The target was a bacterial Fe-S cluster protector protein. Its site spanned two helical stretches and the short loop between them, mixing hydrophobic side chains with histidines and charged residues.

Target sequence: MAEVTCARCEKVGPALDHLPMAGARGTLVRSRICVPCWELWVEESKLLINHHGIEVADPQQRKRLYPIMAEFLKLPEL

Starting antibody Fv: VH: EVQLQQSGPELVKPGASVKISCKTSGYTSKIYDMYWVKQSLGKSLEWIGGNYPKLDMITYKQFFKGKATLTVDKSSSTAYMELRSLTSEDSAVYYCARSKSIRVYLYDFWGQGTSVTVSS VL: DIVMTQSQKFMSTSVGDRVSVTCKSSQNVNNVVAWYQQKPGQSPKALIYSASKRHSGVPDHFTGSGSGTDFTLTISNVQSADLAEYFCQQLYGGTHTFGGGTKLEIK

Structure prediction before any mutation:
């Protein structure tokens, strides 16, 4: 079982066993973020989507979440 | 320390338009979500809509679609709400409000309010 | 739109009492509820967010509780300065609706 020193919580924890999203952003998240912190982002993103009325089917609106995700997970923006 | 300064009172005739400004000032005056709220005399707060610059989005309550137009001038840190085709039902105090970040679900800063009076 | 109902429009109390202002949403809003205080002639001021978290600088005699559909703002040891109208607001949905308000009067 792979482990990571999580960028967000700074603890050693289980790494993601798959790319959570496509491309370099998915690779960055899998390499830097533990499963518990990723799950916290998944829940936070649901609230953000509801609160702002984000249309997830619209790629341009969906892309606007990436800088917010990077800030939440304490990752660099790509 | 963040302050929202709104434009002054408006007295207008039915059918006219007004444009209310809301300028953000303070140490960290980034424009995040900006919201607009109506309060008729002796009545509750009505949500009009929000402008979400980081998301490049604007959302209106259905009743205010076609009545209100929300814009932002990032260079001056000023948000605007234009109200068109005014009637006596539009007479109210209008507030701008913002949250301190996109993930804090609270209107933590409010402008002083702009009174709009529509008279015949 | 999600409706927020404050069934008590007026409440009368005395200094030192404990009073509870209630708010009910028409659907589940998780804990994404805020409370505001509006004194006569003033703009609203934030009190509570996320149902139970006090905004910076808010005295600890203001307490928020609840989740889902039923929410309560409790004011313990009421002071004369607490004379105001109190509004709940849900920020869970894309239209951020307010309750009708509760005016607190101090005898």
């Amino acid at each position: 079982m792979a482990e990571v020193t999580c960028a967000r919580c700074e603890k050693v924890g289980p790494a993601l066993d798959h790319l959570p999203m496509a491309g370099a952003r998915g690779t960055l998240v899998r390499s830097r973020i533990c499963v518990p912190c990723w799950e916290l982002w998944v829940e936070e993103s649901k609230l953000l989507i509801n609160h702002h009325g984000i249309e997830v089917a619209d790629p341009q609106q969906r892309k606007r979440l990436y800088p917010i995700m990077a800030e939440f997970l304490k990752l660099p923006e790509l | 320390e963040v302050q929202l300064q709104q434009s002054g009172p408006e007295l207008v005739k039915p059918g006219a338009s007004v444009k209310i400004s809301c300028k953000t000032s303070g140490y960290t005056s980034k424009i995040y979500d900006m919201y607009w709220v109506k309060q008729s005399l002796g009545k509750s707060l009505e949500w009009i809509g929000g402008n979400y610059p980081k998301l490049d989005m604007i959302t209106y309550k259905q009743f205010f679609k076609g009545k209100a137009t929300l814009t932002v001038d990032k260079s001056s840190s000023t948000a605007y709400m234009e109200l068109r085709s005014l009637t006596s039902e539009d007479s109210a105090v209008y507030y701008c409000a913002r949250s301190k970040s996109i993930r804090v679900y609270l209107y933590d800063f409010w402008g002083q309010g702009t009174s709009v009076t529509v008279s015949s | 739109d999600i409706v927020m109902t404050q069934s008590q429009k007026f409440m009368s109390t005395s200094v030192g009492d404990r009073v509870s202002v209630t708010c009910k949403s028409s659907q589940n809003v998780n804990n994404v509820v805020a409370w505001y205080q509006q004194k006569p002639g003033q703009s609203p001021k934030a009190l509570i967010y996320s149902a139970s978290k006090r905004h910076s600088g808010v005295p600890d005699h203001f307490t928020g509780s609840g989740s889902g559909t039923d929410f309560t703002l409790t004011i313990s040891n009421v002071q004369s300065a607490d004379l105001a109208e109190y509004f709940c607001q849900q920020l869970y949905g894309g239209t951020h609706t307010f309750g009708g308000g509760t005016k607190l009067e101090i005898k």

All structures and binding effects described here were computed, not measured. Numbering runs sequentially along each chain. Antibody residues are marked heavy or light, and unmarked residues belong to the target.

At the start, light CDR3 met Asn50 and His51, heavy CDR3 lay against Leu47, Leu48 and Phe72, and heavy CDR2 covered His52, Ile54 and Arg64. Each round modified the best design so far, the parent sequence.

## Round 1

Swapping light glycine 93 to serine and light histidine 96 to aspartate gave a much worse predicted binder than the parent sequence. Light position 93 still only grazed the target. Light Asp96 kept a hydrogen bond to His51 but lost the histidine's bond to its backbone, and heavy Tyr35 also let go of His51.

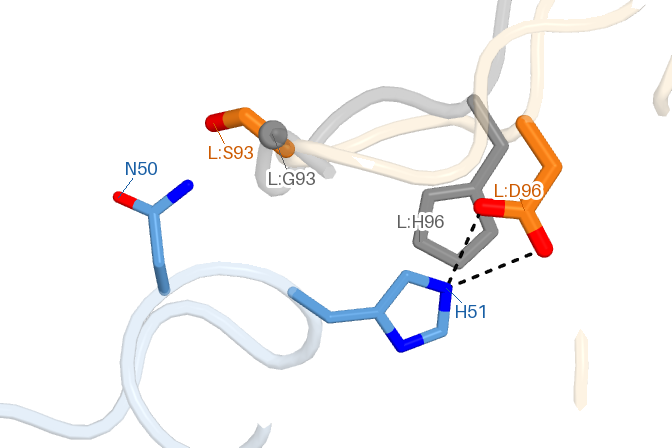
Light Ser93 and Asp96 near Asn50 and His51, with old side chains gray, new ones orange and target residues blue. In every panel, a dashed line is a polar contact in that particular model; a bond that most other predictions lack is treated as absent in the text.

## Round 2

Changing heavy tyrosine 52 to leucine and light glycine 94 to leucine was expected to weaken binding greatly. Both positions kept their contacts, but heavy Tyr35 lost its hydrogen bond to His51, suggesting an indirect disturbance.

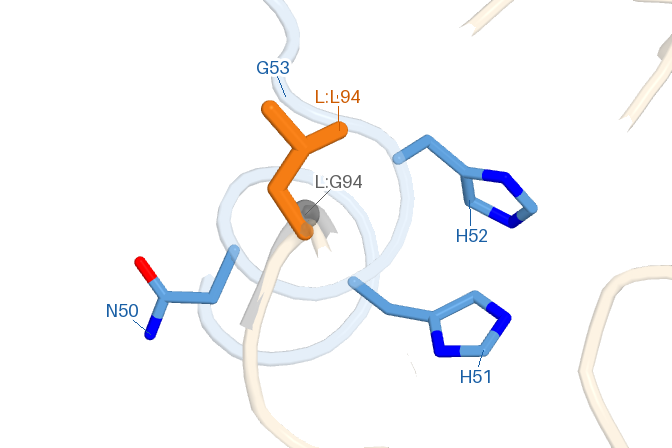
Light glycine 94 to leucine, beside Asn50 through Gly53.

## Round 3

With heavy tyrosine 105 to glycine and light tyrosine 92 to leucine, the variant was a far weaker binder in the model. Heavy Gly105 had no side chain to cover Leu47, Leu48 and His51. Light Leu92 rested on Asn50, without the tyrosine's hydrogen bonds or Leu47 contact. Heavy Ile102 picked up the vacated contacts, apparently without compensating.

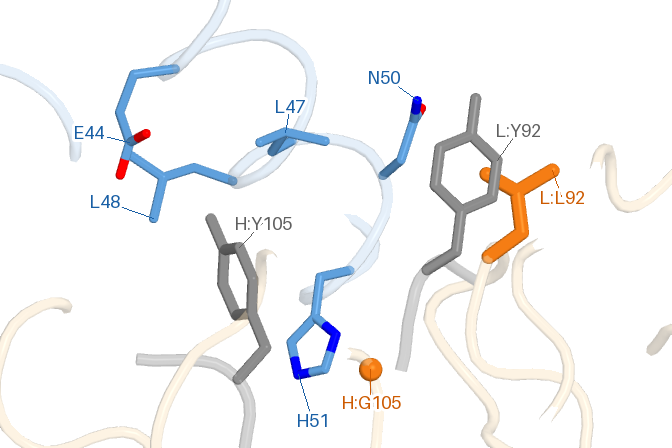
Heavy Gly105 and light Leu92 near Leu47, Leu48, Asn50 and His51.

## Round 4

Heavy tyrosine 105 to histidine, with light glycine 94 to asparagine, made a weaker predicted hit. Light Asn94 added contact with Gly53, but the smaller, more polar heavy His105 reached only His51. Uncovering the target's two leucines was a plausible cost.

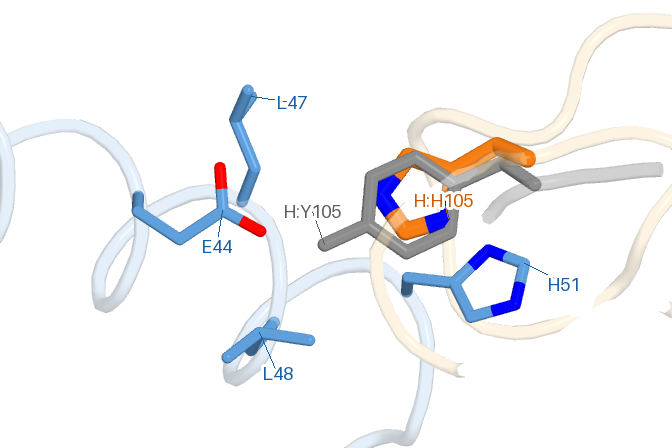
Heavy tyrosine 105 to histidine, near Leu47, Leu48 and His51.

## Round 5

For light leucine 91 to lysine and light tyrosine 92 to valine, computed affinity was far lower. Both positions had packed and hydrogen-bonded against His51 or its neighbors, and now they scarcely reached the target. Light His96 also lost a bond to His51.

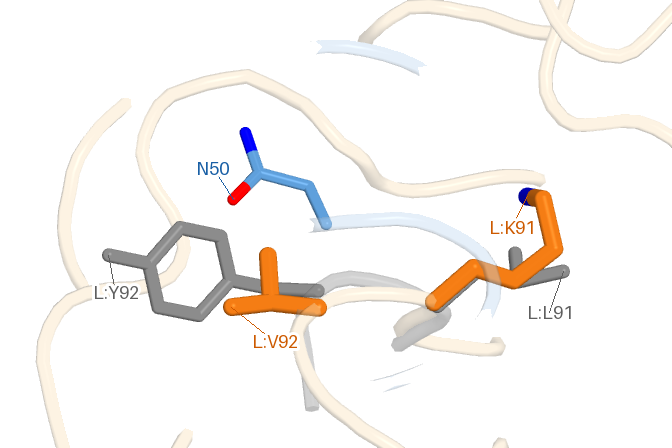
Light Lys91 and Val92 near Asn50, with the old binder laid onto the new pose.

## Round 6

Swapping light glycine 93 to serine and light glycine 94 to serine gave a better predicted binder. The contacts did not explain it: light Ser93 remained peripheral, and light Ser94 kept the backbone bond to Asn50. Serine is less flexible than glycine and may have steadied the loop. Both swaps entered the parent sequence, and the gain pointed to light Asp96 as the likelier problem in round 1.

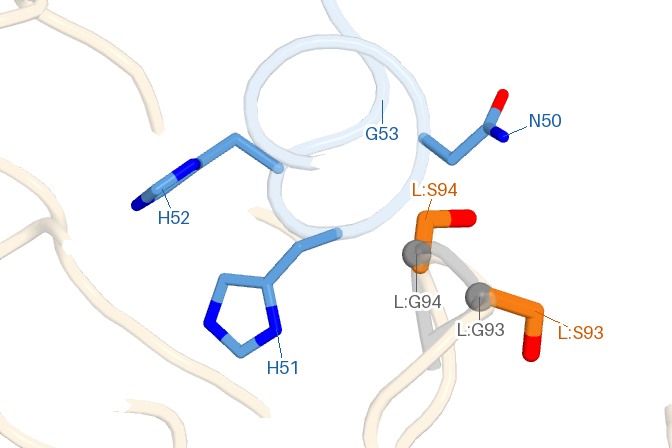
Light Ser93 and Ser94 beside Asn50 through Gly53.

## Round 7

Adding heavy aspartate 33 to valine and light valine 32 to glutamate was expected to make binding much weaker. Heavy Asp33 had hydrogen-bonded to His52, which a valine side chain cannot do, and light Val32 had brushed the hydrophobic Leu47. The variant had no reliable modelled pose, so the cause remained uncertain.

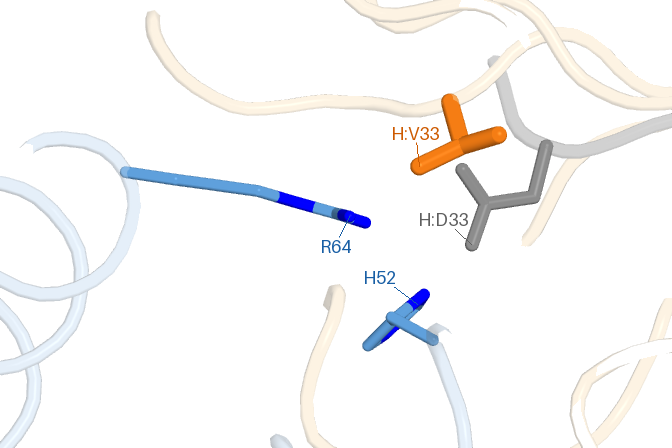
Heavy aspartate 33 to valine, with His52 and Arg64.

## Round 8

With heavy threonine 59 to tyrosine and light leucine 91 to tryptophan, the variant was a far weaker predicted binder. Heavy Thr59 had skimmed His52, while light Leu91 had sat against His51. The larger rings may have crowded the site, but the complex could not be modelled with confidence.

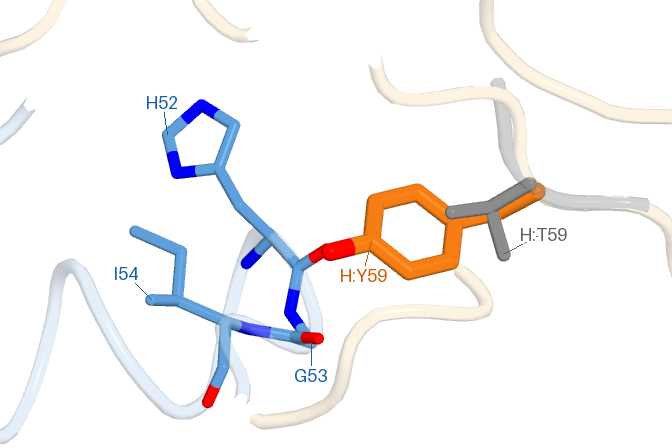
Heavy threonine 59 to tyrosine near His52, Gly53 and Ile54, with the variant laid onto the earlier pose.

## Round 9

Heavy aspartate 33 to serine, with heavy leucine 55 to phenylalanine, made a comparable predicted hit. Heavy Ser33 lost the bond to His52, while heavy Phe55 extended the leucine's packing from His52 and Ile54 to Arg64 and Ile68 and added a backbone bond to Arg64. Loss and gain may have cancelled, and neither swap was kept.

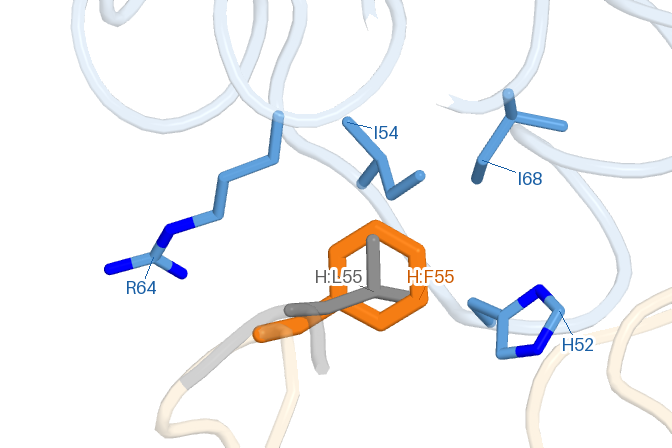
Heavy leucine 55 to phenylalanine, among His52, Ile54, Arg64 and Ile68.

## Round 10

For light leucine 91 to isoleucine and light tyrosine 92 to tryptophan, computed affinity was lower. Light Ile91 kept the leucine's contacts, but light Trp92 packed against Asn50 where the tyrosine had hydrogen-bonded, and light His96 lost a bond to His51. Hydrophobic contact seemed a poor substitute for these polar links.

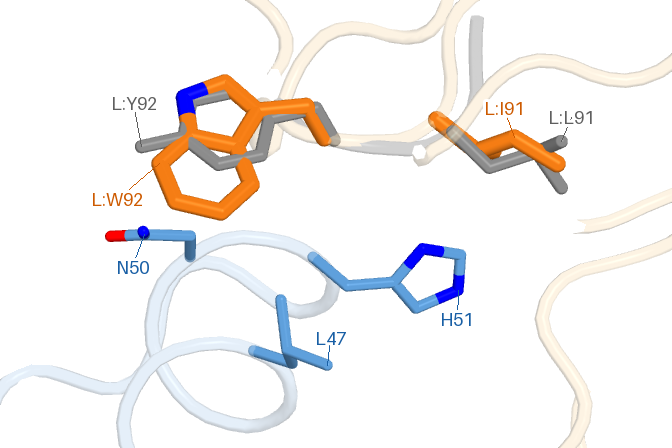
Light Ile91 and Trp92 near Leu47, Asn50 and His51.

## Round 11

Swapping heavy lysine 54 to arginine and heavy tyrosine 105 to phenylalanine gave a better predicted binder. Where lysine had only brushed Arg64, heavy Arg54 formed a salt bridge with Glu71. Heavy Phe105 traded a bond to the Leu48 backbone for packing against that leucine, keeping Leu47 and His51. Heavy Arg103 also gained a salt bridge to Glu44. Both swaps were carried forward, though their shares of the gain were unknown.

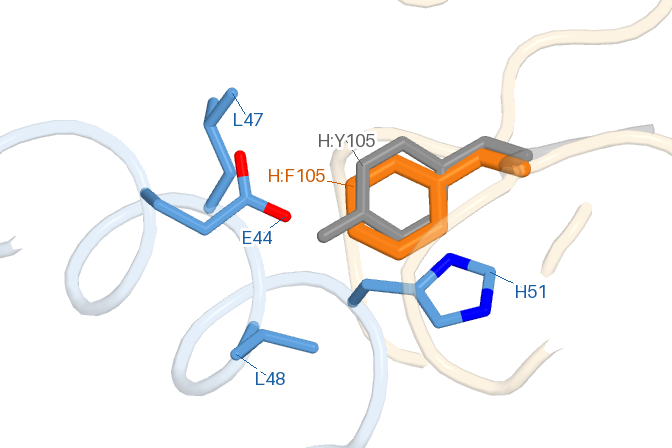
Heavy tyrosine 105 to phenylalanine, near Leu47, Leu48 and His51.

## Round 12

Changing heavy arginine 54 to tryptophan and light serine 93 to arginine was expected to leave binding about the same. Heavy Trp54 exchanged the Glu71 salt bridge for packing against His52, Arg64 and Ile68, perhaps an even trade. Light Arg93 remained peripheral. The parent sequence stayed unchanged.

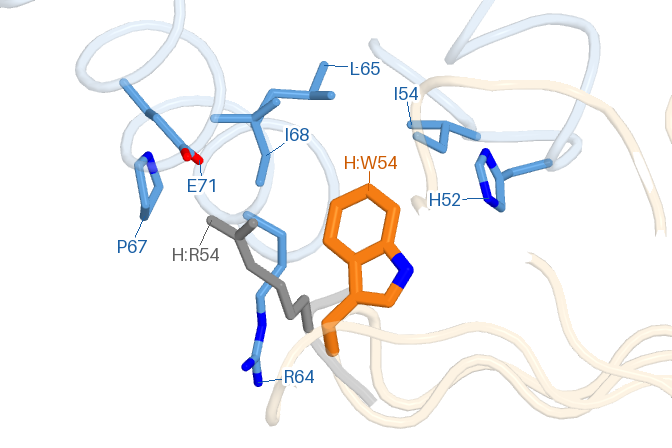
Heavy arginine 54 to tryptophan, near His52, Arg64, Ile68 and Glu71.

## Round 13

With heavy tyrosine 52 to leucine and light serine 94 to threonine, the variant was a weaker binder in the model. Light Thr94 added contacts with Asn50 and Gly53, and heavy Leu52 still touched His52. However, heavy Asp33, Tyr35 and Arg54 lost their polar links. Together with round 2, this suggested that heavy Tyr52 helped position its neighbors, although light position 94 changed both times.

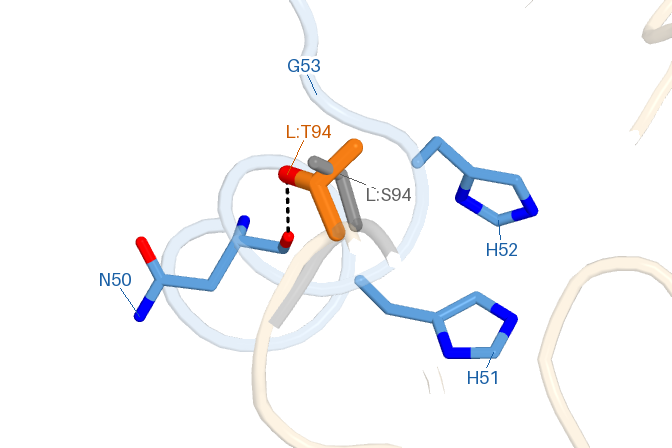
Light serine 94 to threonine, beside Asn50 through Gly53.

## Round 14

Heavy phenylalanine 105 to tyrosine, with light leucine 91 to phenylalanine, made a much weaker predicted hit. Heavy Tyr105 bonded to Glu44 but left Leu48, as did heavy Arg103. Light Phe91 kept its His51 contacts, yet light Tyr92 lost its backbone bond there. Since earlier parents had tolerated heavy Tyr105, crowding by light Phe91 plausibly contributed.

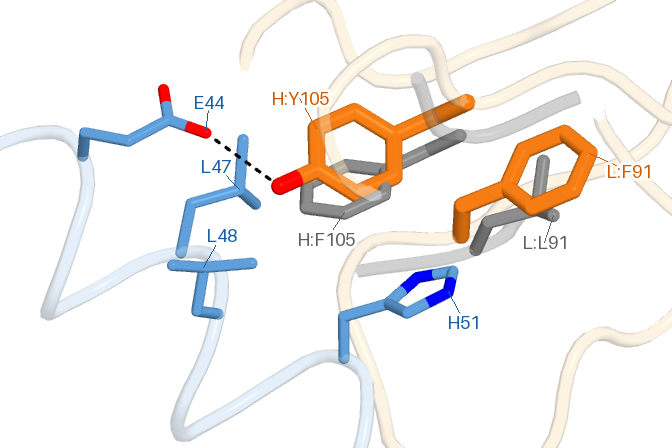
Heavy Tyr105 and light Phe91 near Glu44, Leu47, Leu48 and His51.

## Round 15

For heavy tyrosine 32 to histidine and heavy arginine 103 to phenylalanine, computed affinity was higher. Heavy position 32 made no lasting contact before or after. Heavy Phe103 gave up the Glu44 salt bridge, kept packing against Glu44, Leu48, Ile68 and Phe72, and reached Glu71. A ring probably suited this partly hydrophobic patch, though its effect was not isolated. Both swaps joined the parent sequence.

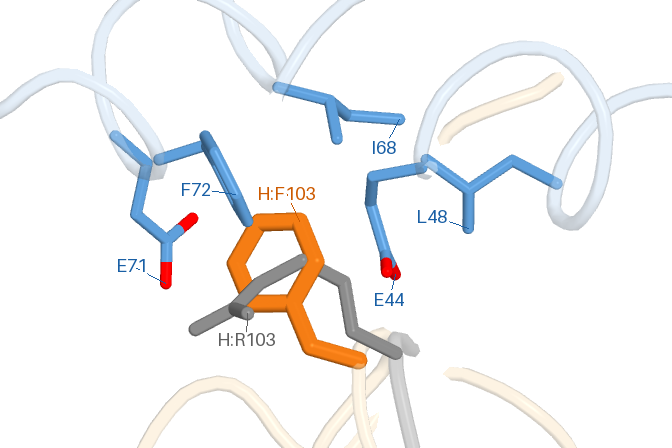
Heavy arginine 103 to phenylalanine, among Glu44, Leu48, Ile68, Glu71 and Phe72.

## Round 16

Swapping light leucine 91 to tryptophan and light histidine 96 to lysine gave a far worse predicted binder. Light Lys96 reproduced the histidine's contacts, but light Trp91 lost the backbone bond to His51. Light Tyr92 lost its hold on Leu47, Asn50 and His51, suggesting that the bulky neighbor had distorted the loop.

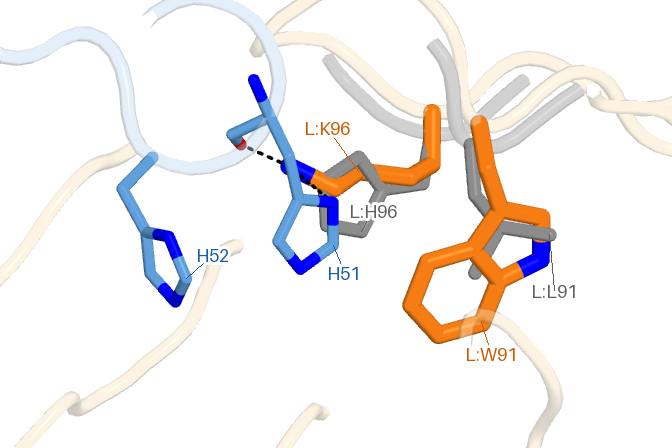
Light Trp91 and Lys96 near His51 and His52.

## Round 17

Adding heavy phenylalanine 105 to serine and light histidine 96 to leucine was expected to weaken binding. Heavy Ser105 no longer covered Leu47, Leu48 or His51. Light Leu96 still packed against His51, but its nonpolar side chain could not replace the histidine's hydrogen bonds.

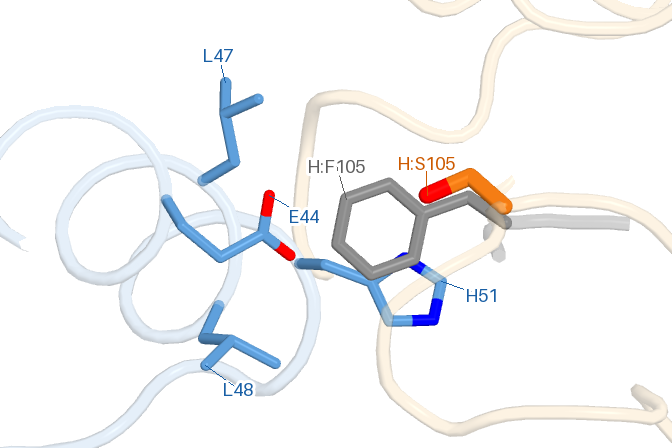
Heavy phenylalanine 105 to serine, near Leu47, Leu48 and His51.

## The resulting design

The best design came from round 15 and carried heavy His32, Arg54, Phe103 and Phe105 with light Ser93 and Ser94. It was predicted to bind far better than the start, through a confidently modelled interface.

Final sequence: VH: EVQLQQSGPELVKPGASVKISCKTSGYTSKIHDMYWVKQSLGKSLEWIGGNYPRLDMITYKQFFKGKATLTVDKSSSTAYMELRSLTSEDSAVYYCARSKSIFVFLYDFWGQGTSVTVSS VL: DIVMTQSQKFMSTSVGDRVSVTCKSSQNVNNVVAWYQQKPGQSPKALIYSASKRHSGVPDHFTGSGSGTDFTLTISNVQSADLAEYFCQQLYSSTHTFGGGTKLEIK

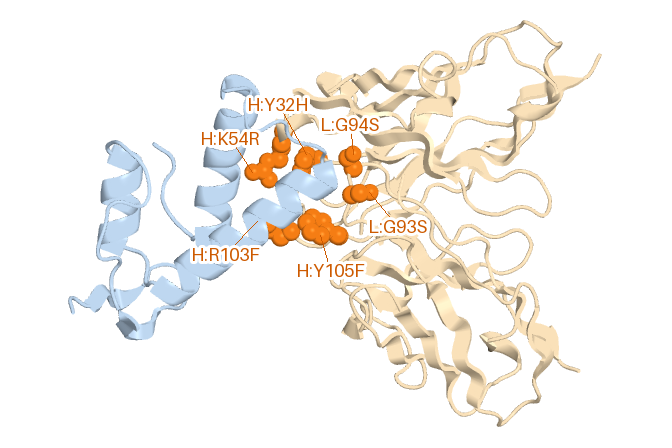
The final complex, with the target pale blue, the antibody pale orange and changed side chains as orange spheres.

The predictions favored a precise fit around Asn50 and His51, supplied by light Leu91, Tyr92 and His96 with heavy Tyr35, and small serines at light 93 and 94. Around Leu47, Leu48, Ile68 and Phe72, they favored nonpolar rings at heavy 103 and 105. Heavy Tyr52 remained the preferred partner for His52, and heavy Asp56 paired with Arg64. Heavy 54 and 55 appeared more tolerant, with position 54 accepting either a salt bridge or aromatic packing.

Because swaps came in pairs, these preferences were inferences. The changes to avoid, by prediction, were bulky or charged residues at light 91, small or more polar ones at heavy 105, and swaps that stripped hydrogen bonds from Asn50 and His51.